# Minibinder Mutations Against a Cyanobacterial DUF559 Protein

The target is a DUF559 domain-containing protein from Cyanobacteriota.

Target sequence: MDTHHNQNQRIRGTNPQVEQAARDLRKNLTPAEEYLWQALKSKQLNGLRFRSQHPVGNFILDFYCPSCKLVVEVDGNIHDDRQDYDLARTQALETYGYFVLRFTNDEVLGNLAIVLKKIAEVAQARIAP

Starting minibinder sequence: PSFAERKAEYLRRVNVRLDEAVAEAKKVDSAAAADELLLKFENYMFDLAEELGLTEDDIDDDLNDFEILFDKKLAQ

The two are predicted to dock like this:
Amino acid sequence: MDTHHNQNQRIRGTNPQVEQAARDLRKNLTPAEEYLWQALKSKQLNGLRFRSQHPVGNFILDFYCPSCKLVVEVDGNIHDDRQDYDLARTQALETYGYFVLRFTNDEVLGNLAIVLKKIAEVAQARIAP
Amino acid sequence: PSFAERKAEYLRRVNVRLDEAVAEAKKVDSAAAADELLLKFENYMFDLAEELGLTEDDIDDDLNDFEILFDKKLAQ
Repeated sequence: MDTHHNQNQRIRGTNPQVEQAARDLRKNLTPAEEYLWQALKSKQLNGLRFRSQHPVGNFILDFYCPSCKLVVEVDGNIHDDRQDYDLARTQALETYGYFVLRFTNDEVLGNLAIVLKKIAEVAQARIAP
Repeated sequence: PSFAERKAEYLRRVNVRLDEAVAEAKKVDSAAAADELLLKFENYMFDLAEELGLTEDDIDDDLNDFEILFDKKLAQ
């Protein structure tokens, strides 16, 4: 019951500190984030609109597609000390109906076409259920 | 018109449409319906940017700021 209710509801609001941090991050994307953003911006991927460094609640989403509640995160190392934090973050977002795709820096920098194909496939499935 | 003039006109018209979008969102009976109205408002922001010769990079911060403002006004 509660998971179905939350799946139709995005996280609303944020605070001034997270807003400012998001602005700073948008000016200072990592190399992998910049490479991916240049392919996502301006509706380049199947007409989908993405935002970079989008603040919601206490979170800043690397890339976010509002029309399908798809979050794309670019992480440098999936086995570092942040694994428990990343899992909790993903679970919290999924409770609200966001879907989280994670790619490593190496996947983005070395295999962009594959990354974009996966993003497009997930987005399409969420638009045309 | 200059970039500054086009950006000022953009913000003026977006603020007018924001108030209309919030008023519409207060009348709906679900969070999902309100989110659809937010998406329509955001599409307006993009369409207006194109009309005024502004790029997506020119309005990136505004897109995020106005979503936050929409939520704030809807909660009032």

No protein described here was made or tested in a laboratory; the structures and the binding effects are all computed predictions.

## 1. p.Asn64Glu

What happens when Asn64, on the binder's helix 3, becomes Glu?

Result: The mutation is predicted to bind more tightly, and this becomes the best design so far. Asn64 hydrogen-bonds to target His54 and packs on target Pro55. Glu64 gives up the hydrogen bond but keeps Pro55, adds packing on Arg23 and Arg26, and forms salt bridges with both arginines. It also lies close to target Glu19, a like charge. The likely reason for the gain is that a negative side chain suits this arginine-rich patch.

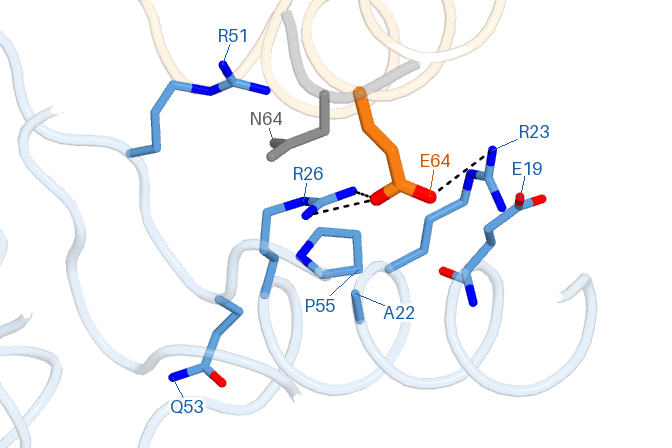
Close-up of p.Asn64Glu, with the old side chain gray, the new one orange, and target residues including Glu19, Arg23, Arg26 and Pro55 in blue. Here and below, any dashes link polar atoms that lie close in one sampled model; the description keeps to bonds found in a majority of the models.

## 2. p.Leu63Phe with p.Leu74Thr

Both positions are on helix 3. How does the pair compare with the best design so far?

Result: The pair ranks worse by the model, and neither mutation is kept. Leu63 packs on target Arg51 and hydrogen-bonds to it through its own backbone; Phe63 keeps the packing but loses that bond. Leu74 has only a marginal contact with target Arg12, and Thr74 has no lasting one. Elsewhere, the binder's Asp35 loses its hydrogen bond to the backbone of target Arg10. These lost bonds may explain the drop, but the two mutations cannot be separated.

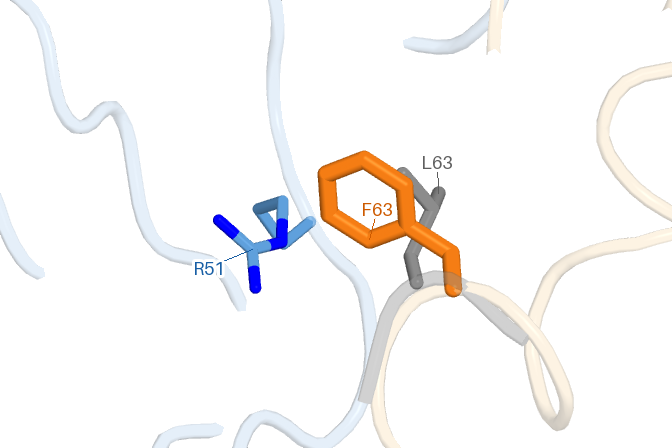
Close-up of p.Leu63Phe with target Arg51.

## 3. p.Asp65Glu

Asp and Glu carry the same charge. Does the longer one serve at position 65, on helix 3?

Result: This design is much less likely to bind, by the model, and Asp65 stays. Asp65 forms a salt bridge with target Arg23, whereas Glu65 holds no steady target contact. The binder's Asp57 also loses its salt bridge with target Lys41. Since the charge is unchanged, the added length is the probable problem.

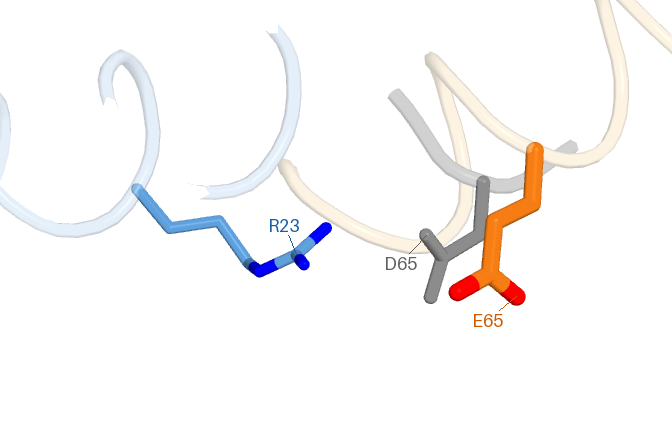
Close-up of p.Asp65Glu with target Arg23.

## 4. p.Asp35Glu

What does the same lengthening do at position 35, on helix 2?

Result: It is expected to reduce affinity, so Asp35 remains. Both side chains pack on target Arg10 and form salt bridges with Arg10 and Arg12. Only Asp35, however, also hydrogen-bonds to the backbone of Arg10. Farther along, Glu64 loses its salt bridge with target Arg23, while the binder's Glu42 gains one with Arg10. The shorter acid probably fits better here, because charge alone does not distinguish the two.

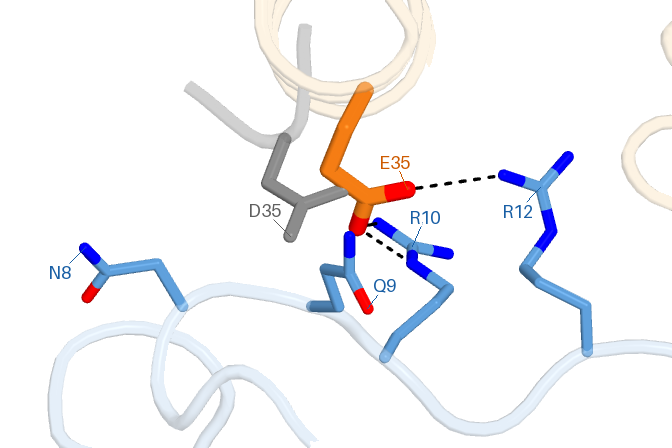
Close-up of p.Asp35Glu with target Asn8, Gln9, Arg10 and Arg12.

## 5. p.Phe46Ile

Position 46 is on helix 2. Can a branched aliphatic side chain replace the aromatic one?

Result: The replacement is computed to be unfavorable, and Phe46 stays. Both residues pack on target Arg49. With Ile46, though, the binder's Asp47 loses its salt bridge with Arg49 and Leu63 no longer packs on target Arg51, although Glu64 gains a salt bridge with Arg51. One plausible reason is that Ile lacks the flat aromatic face that can lie against an arginine.

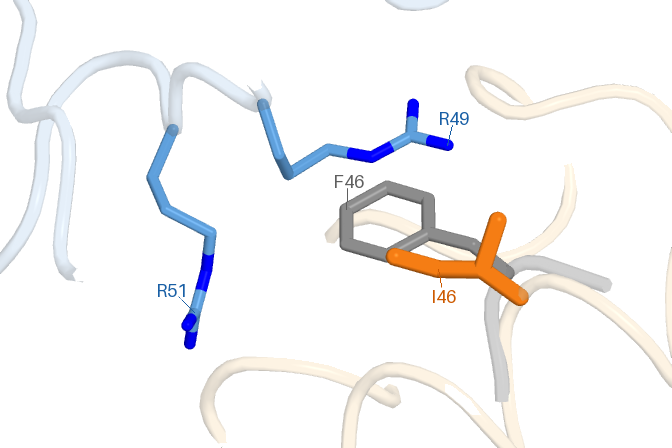
Close-up of p.Phe46Ile with target Arg49 and Arg51.

## 6. p.Asp71Glu

Near the end of helix 3, what does one more carbon do to Asp71?

Result: The mutation ranks far worse by the model, and Asp71 is retained. Close to the mutation, nothing looks damaged: Glu71 keeps the salt bridge with target Arg10 and the packing on Arg12, and adds a salt bridge with Arg12. The one recorded loss is distant, between the binder's Asp57 and target Lys41. The contacts do not account for so large a drop.

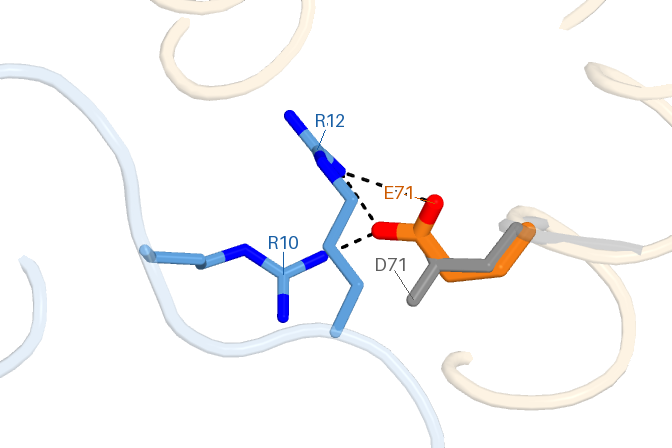
Close-up of p.Asp71Glu with target Arg10 and Arg12.

## 7. p.Asp71Glu with p.Leu74Asp

Does Glu71 fare differently when Leu74, also on helix 3, becomes Asp?

Result: The pair is predicted to bind more weakly than the best design so far, and it is not carried forward. Glu71 keeps its salt bridge with target Arg10 and hydrogen-bonds to the backbone of Gly13, but stops packing on Arg12. Asp74 finds no steady partner. Meanwhile Glu64 turns to target Arg51 and His54, leaving its salt bridges with Arg23 and Arg26. Losing those charge pairs may matter, though the share of each mutation is unknown.

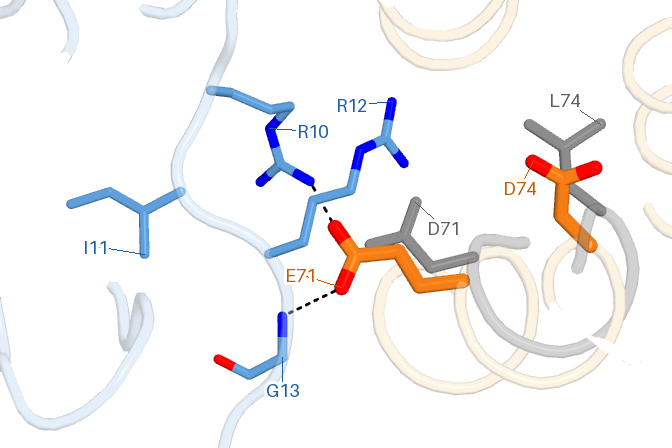
Close-up of p.Asp71Glu with p.Leu74Asp, showing target Arg10, Ile11, Arg12 and Gly13.

## 8. p.Glu56Tyr

What if Glu56, on helix 3, gives way to a large aromatic residue?

Result: Tyr56 makes the design much less likely to bind, by the model, so Glu56 stays. Glu56 hydrogen-bonds to the backbone of target Ser42 and forms a salt bridge with Arg49. The model does not place the Tyr56 version reliably, so its contacts cannot be read. A fair inference is that Tyr has no negative charge to offer Arg49.

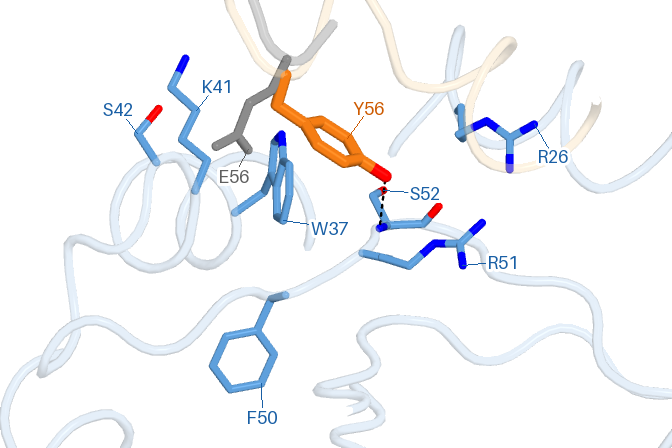
Close-up of p.Glu56Tyr with target residues including Trp37, Ser42, Arg49's neighbor Phe50, and Arg51.

## 9. p.Ile68Arg

How does a positive charge behave at position 68, on helix 3?

Result: It is expected to reduce affinity strongly, and Ile68 is kept. Ile68 packs on target Glu19. Arg68 forms a salt bridge with Glu19 and packs on Thr14, but it also sits near target Arg23. Salt bridges from the binder's Asp47 to Arg49 and from Asp57 to Lys41 disappear too. Repulsion from Arg23 probably offsets the new pairing.

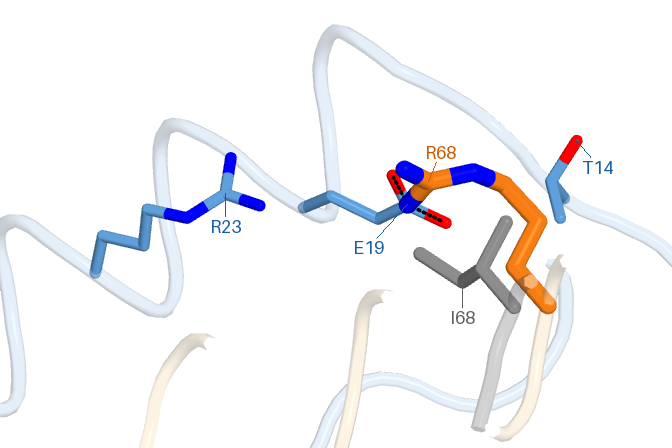
Close-up of p.Ile68Arg with target Thr14, Glu19 and Arg23.

## 10. p.Leu38Met with p.Asp65Glu

Leu38 is on helix 2 and Asp65 on helix 3. What does changing both do?

Result: The pair ranks far worse by the model, and both original residues remain. Leu38 packs on target Arg10, and Asp65 forms a salt bridge with Arg23. Neither new side chain is placed with confidence. Glu65 is already strongly unfavorable by itself in the predictions, so this result says little about Met38.

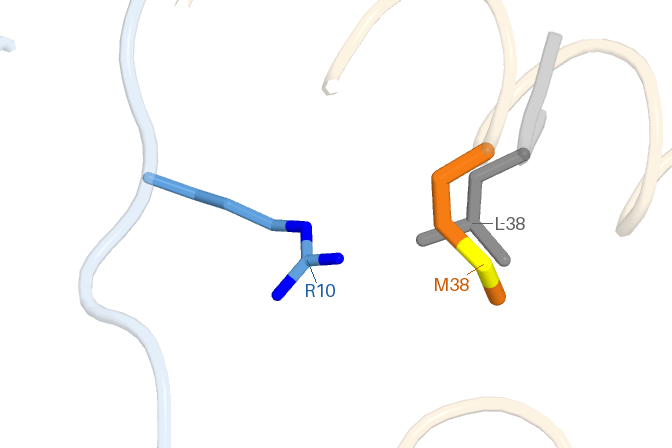
Close-up of p.Leu38Met with target Arg10.

## 11. p.Phe46Tyr

What does adding a hydroxyl group to the ring at position 46 do?

Result: Tyr46 ranks better by the model, and it is carried forward in the new best design so far. It packs on target Arg49, just as Phe46 does. Elsewhere, Ile68 gains packing on target Thr14, while the binder's Asp47 and Asp57 lose salt bridges with Arg49 and Lys41. The listed contacts do not explain the gain.

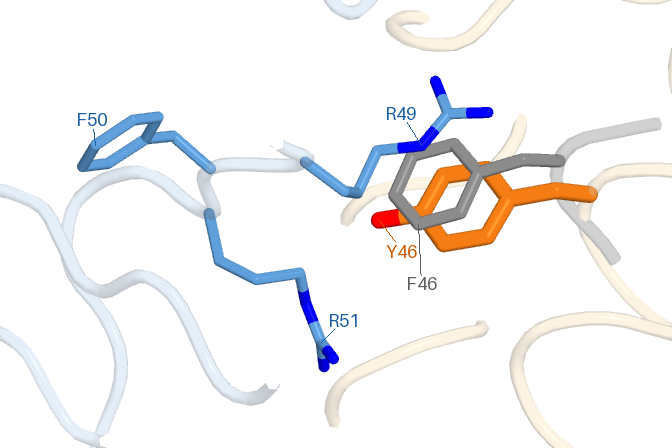
Close-up of p.Phe46Tyr with target Arg49, Phe50 and Arg51.

## 12. p.Tyr46Trp with p.Glu56Asp

Now a larger aromatic residue goes in on helix 2, and a shorter acid on helix 3. How do they do together?

Result: The pair is computed to be favorable, and both mutations enter the new best design so far. Tyr46 packs on target Arg49; Trp46 reaches Arg49, Arg51 and Pro66. Asp56 keeps Glu56's hydrogen bond to the Ser42 backbone and its salt bridge with Arg49, and adds packing on Trp37. The binder's Asp47 regains its salt bridge with Arg49, and Glu50 gains one with Lys43. Trp's broader surface may help, but the credit cannot be divided.

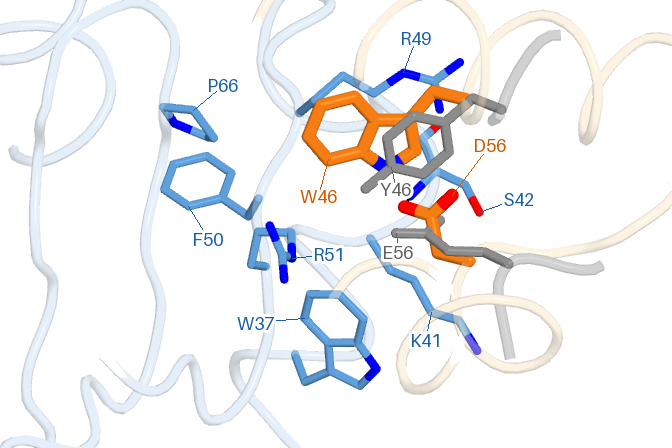
Close-up of p.Tyr46Trp with p.Glu56Asp, showing target residues including Trp37, Ser42, Arg49, Arg51 and Pro66.

## 13. p.Leu38Met with p.Glu64Asp

What follows from a flexible side chain at 38 and a shorter acid at 64?

Result: This design is predicted to bind far more weakly, so neither mutation is kept. Met38 makes only slight contact with target Arg10, where Leu38 packs. Asp64 retains the salt bridge with Arg26 and gains Arg51 and His54, but loses the one with Arg23. Asp56 also loses its salt bridge with Arg49. Weaker packing and lost charge pairs are the likely causes, with no way to weigh one mutation against the other.

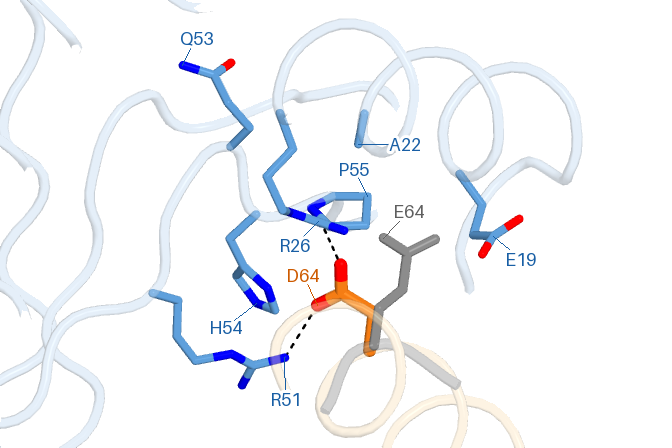
Close-up of p.Glu64Asp with target residues including Glu19, Arg26, Arg51, His54 and Pro55.

## 14. p.Leu38Glu with p.Asp56Leu

Here a hydrophobic residue becomes acidic while an acidic one becomes hydrophobic. What is the net effect?

Result: The exchange is strongly unfavorable by computation, and both changes are dropped. Glu38 forms salt bridges with target Arg10 and Arg12, but Asp35 loses its own with Arg10. Leu56 still packs on Trp37, without Asp56's salt bridge to Arg49 or hydrogen bond to the Ser42 backbone. Leu cannot replace those polar contacts, which may explain part of the drop; the pair does not isolate it.

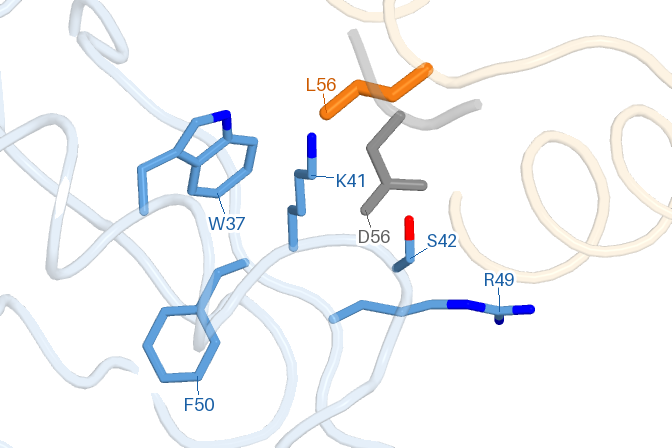
Close-up of p.Asp56Leu with target Trp37, Lys41, Ser42, Arg49 and Phe50.

## 15. p.Glu50Leu

What does removing the charge at position 50, on helix 2, do?

Result: The model ranks it far worse, and Glu50 stays. Glu50 forms salt bridges with target Lys43 and Arg49, while Leu50 has no steady target contact. Asp56 loses its salt bridge with Arg49 as well. The natural inference is that an uncharged side chain cannot satisfy these basic residues.

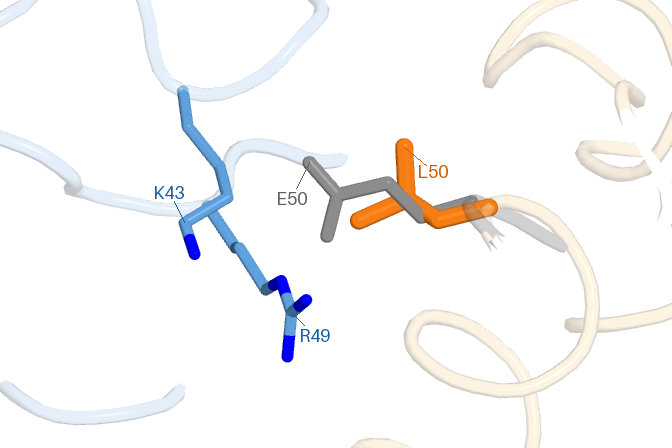
Close-up of p.Glu50Leu with target Lys43 and Arg49.

## 16. p.Leu38Met with p.Glu42Arg

Both positions are on helix 2. What if 38 becomes Met and 42 reverses its charge?

Result: The design is much less likely to bind, by the model, and the original pair remains. Leu38 packs on target Arg10, and Glu42 forms a salt bridge with Arg51. The new side chains have no dependable placement. Arg42 would probably repel Arg51 rather than pair with it, but Met38's part is unresolved.

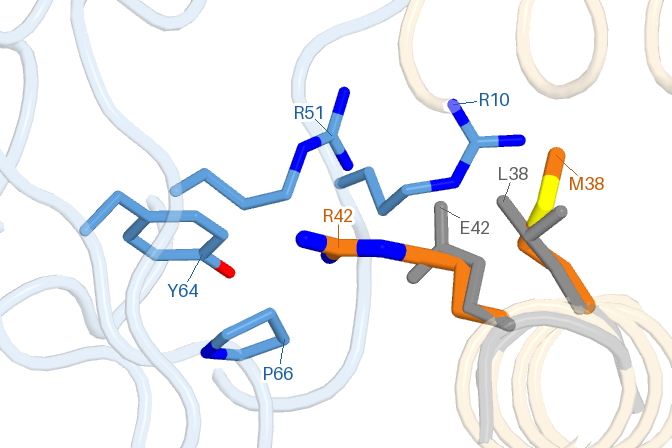
Close-up of p.Leu38Met with p.Glu42Arg, laid onto the earlier design's pose, with target Arg10, Arg51, Tyr64 and Pro66.

## 17. p.Asp61Phe with p.Glu64Met

Can hydrophobic side chains replace these acids on helix 3?

Result: Together they are expected to reduce affinity greatly, and neither is adopted. Phe61 packs on target Arg23, Arg26 and Lys27, and Met64 on Arg23, Arg26 and Pro55. Contact survives, but Asp61's salt bridge with Arg26 and Glu64's with Arg23 and Arg26 do not. The loss of negative charge beside basic residues is the likely reason, shared in unknown proportion.

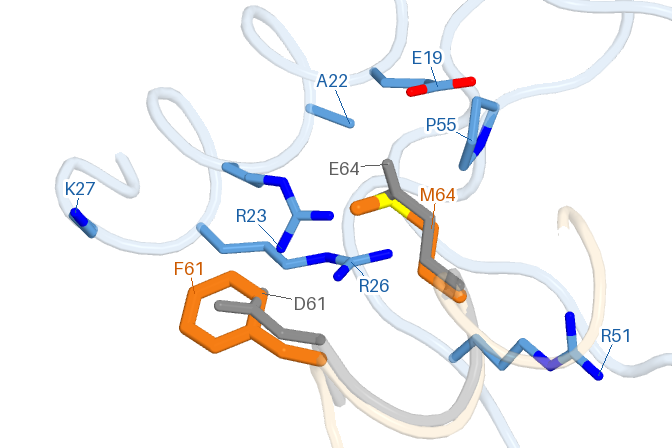
Close-up of p.Asp61Phe with p.Glu64Met, showing target residues including Glu19, Arg23, Arg26, Lys27 and Pro55.

## 18. p.Ala32Glu with p.Asp61Tyr

What do a new acid on helix 2 and an aromatic residue on helix 3 do together?

Result: The combination ranks far worse by the model, and the best design so far is unchanged. Glu32 hydrogen-bonds to target His5 and packs on Asn8, which Ala32 hardly meets. Tyr61 still packs on Arg23 but lacks Asp61's salt bridge with Arg26. Glu64 and Glu67 also lose contacts with Arg23 and Arg10. The missing charge at 61 may outweigh the gains at 32, though the pair leaves this open.

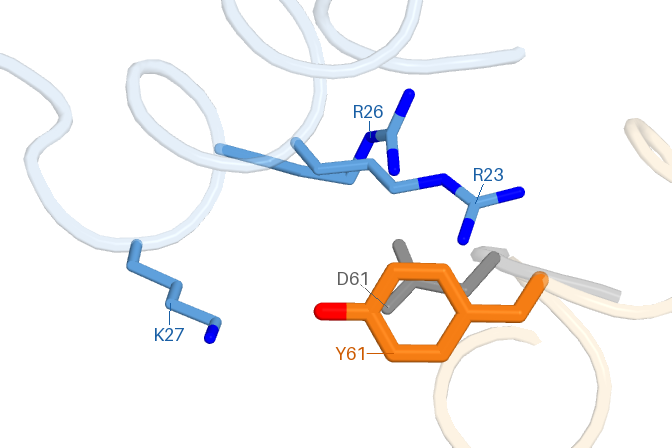
Close-up of p.Asp61Tyr with target Arg23, Arg26 and Lys27.

## The best design overall

The best design overall is the one from design 12. Relative to the start it carries p.Asn64Glu, p.Phe46Trp and p.Glu56Asp, and it is predicted to bind much more tightly.

Final minibinder sequence: PSFAERKAEYLRRVNVRLDEAVAEAKKVDSAAAADELLLKFENYMWDLAEELGLTDDDIDDDLEDFEILFDKKLAQ

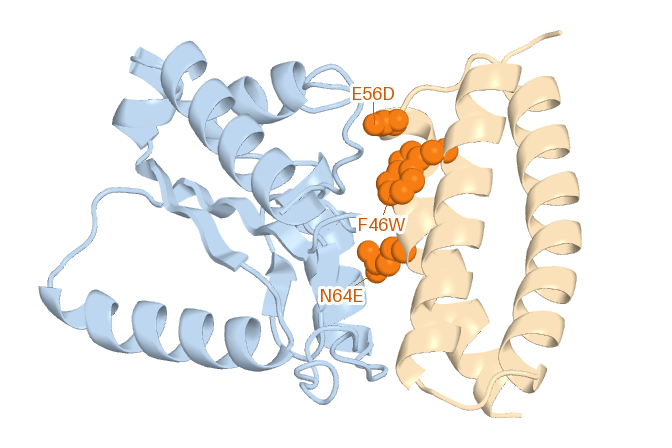
The whole final complex, with the target pale blue, the binder pale orange, and the side chains that differ from the start as orange spheres.

## What this target wants from a binder

The predictions favor an acidic binder surface facing the target's arginines and lysines, with a few well-placed hydrophobic residues.

On helix 3, they favor Glu at 64, facing Arg23 and Arg26, over Asn. Asp and Met there appear only in losing pairs. Asp is favored over Glu at 65 and 71, although the contacts do not explain 71. At 56, an acid that reaches Ser42 and Arg49 looks important: Tyr fails alone and Leu fails in a pair, while Asp's advantage over Glu is not isolated from Trp46. Asp61 also seems worth keeping, since both aromatic replacements lose, though always with a partner mutation.

On helix 2, Asp35 is favored over Glu, and Glu50 over Leu. Position 46 wants an aromatic residue: Tyr beats Phe, Ile loses to Phe, and Trp does best, though it arrives with Asp56. Leu38 is the safer choice near Arg10, but its replacements are tested only in pairs.

Avoid adding positive charge near the target's arginines, as Arg68 illustrates; Arg42 points the same way, with less certainty. Avoid trading a paired acid for a hydrophobic residue, and do not assume that Asp and Glu are interchangeable.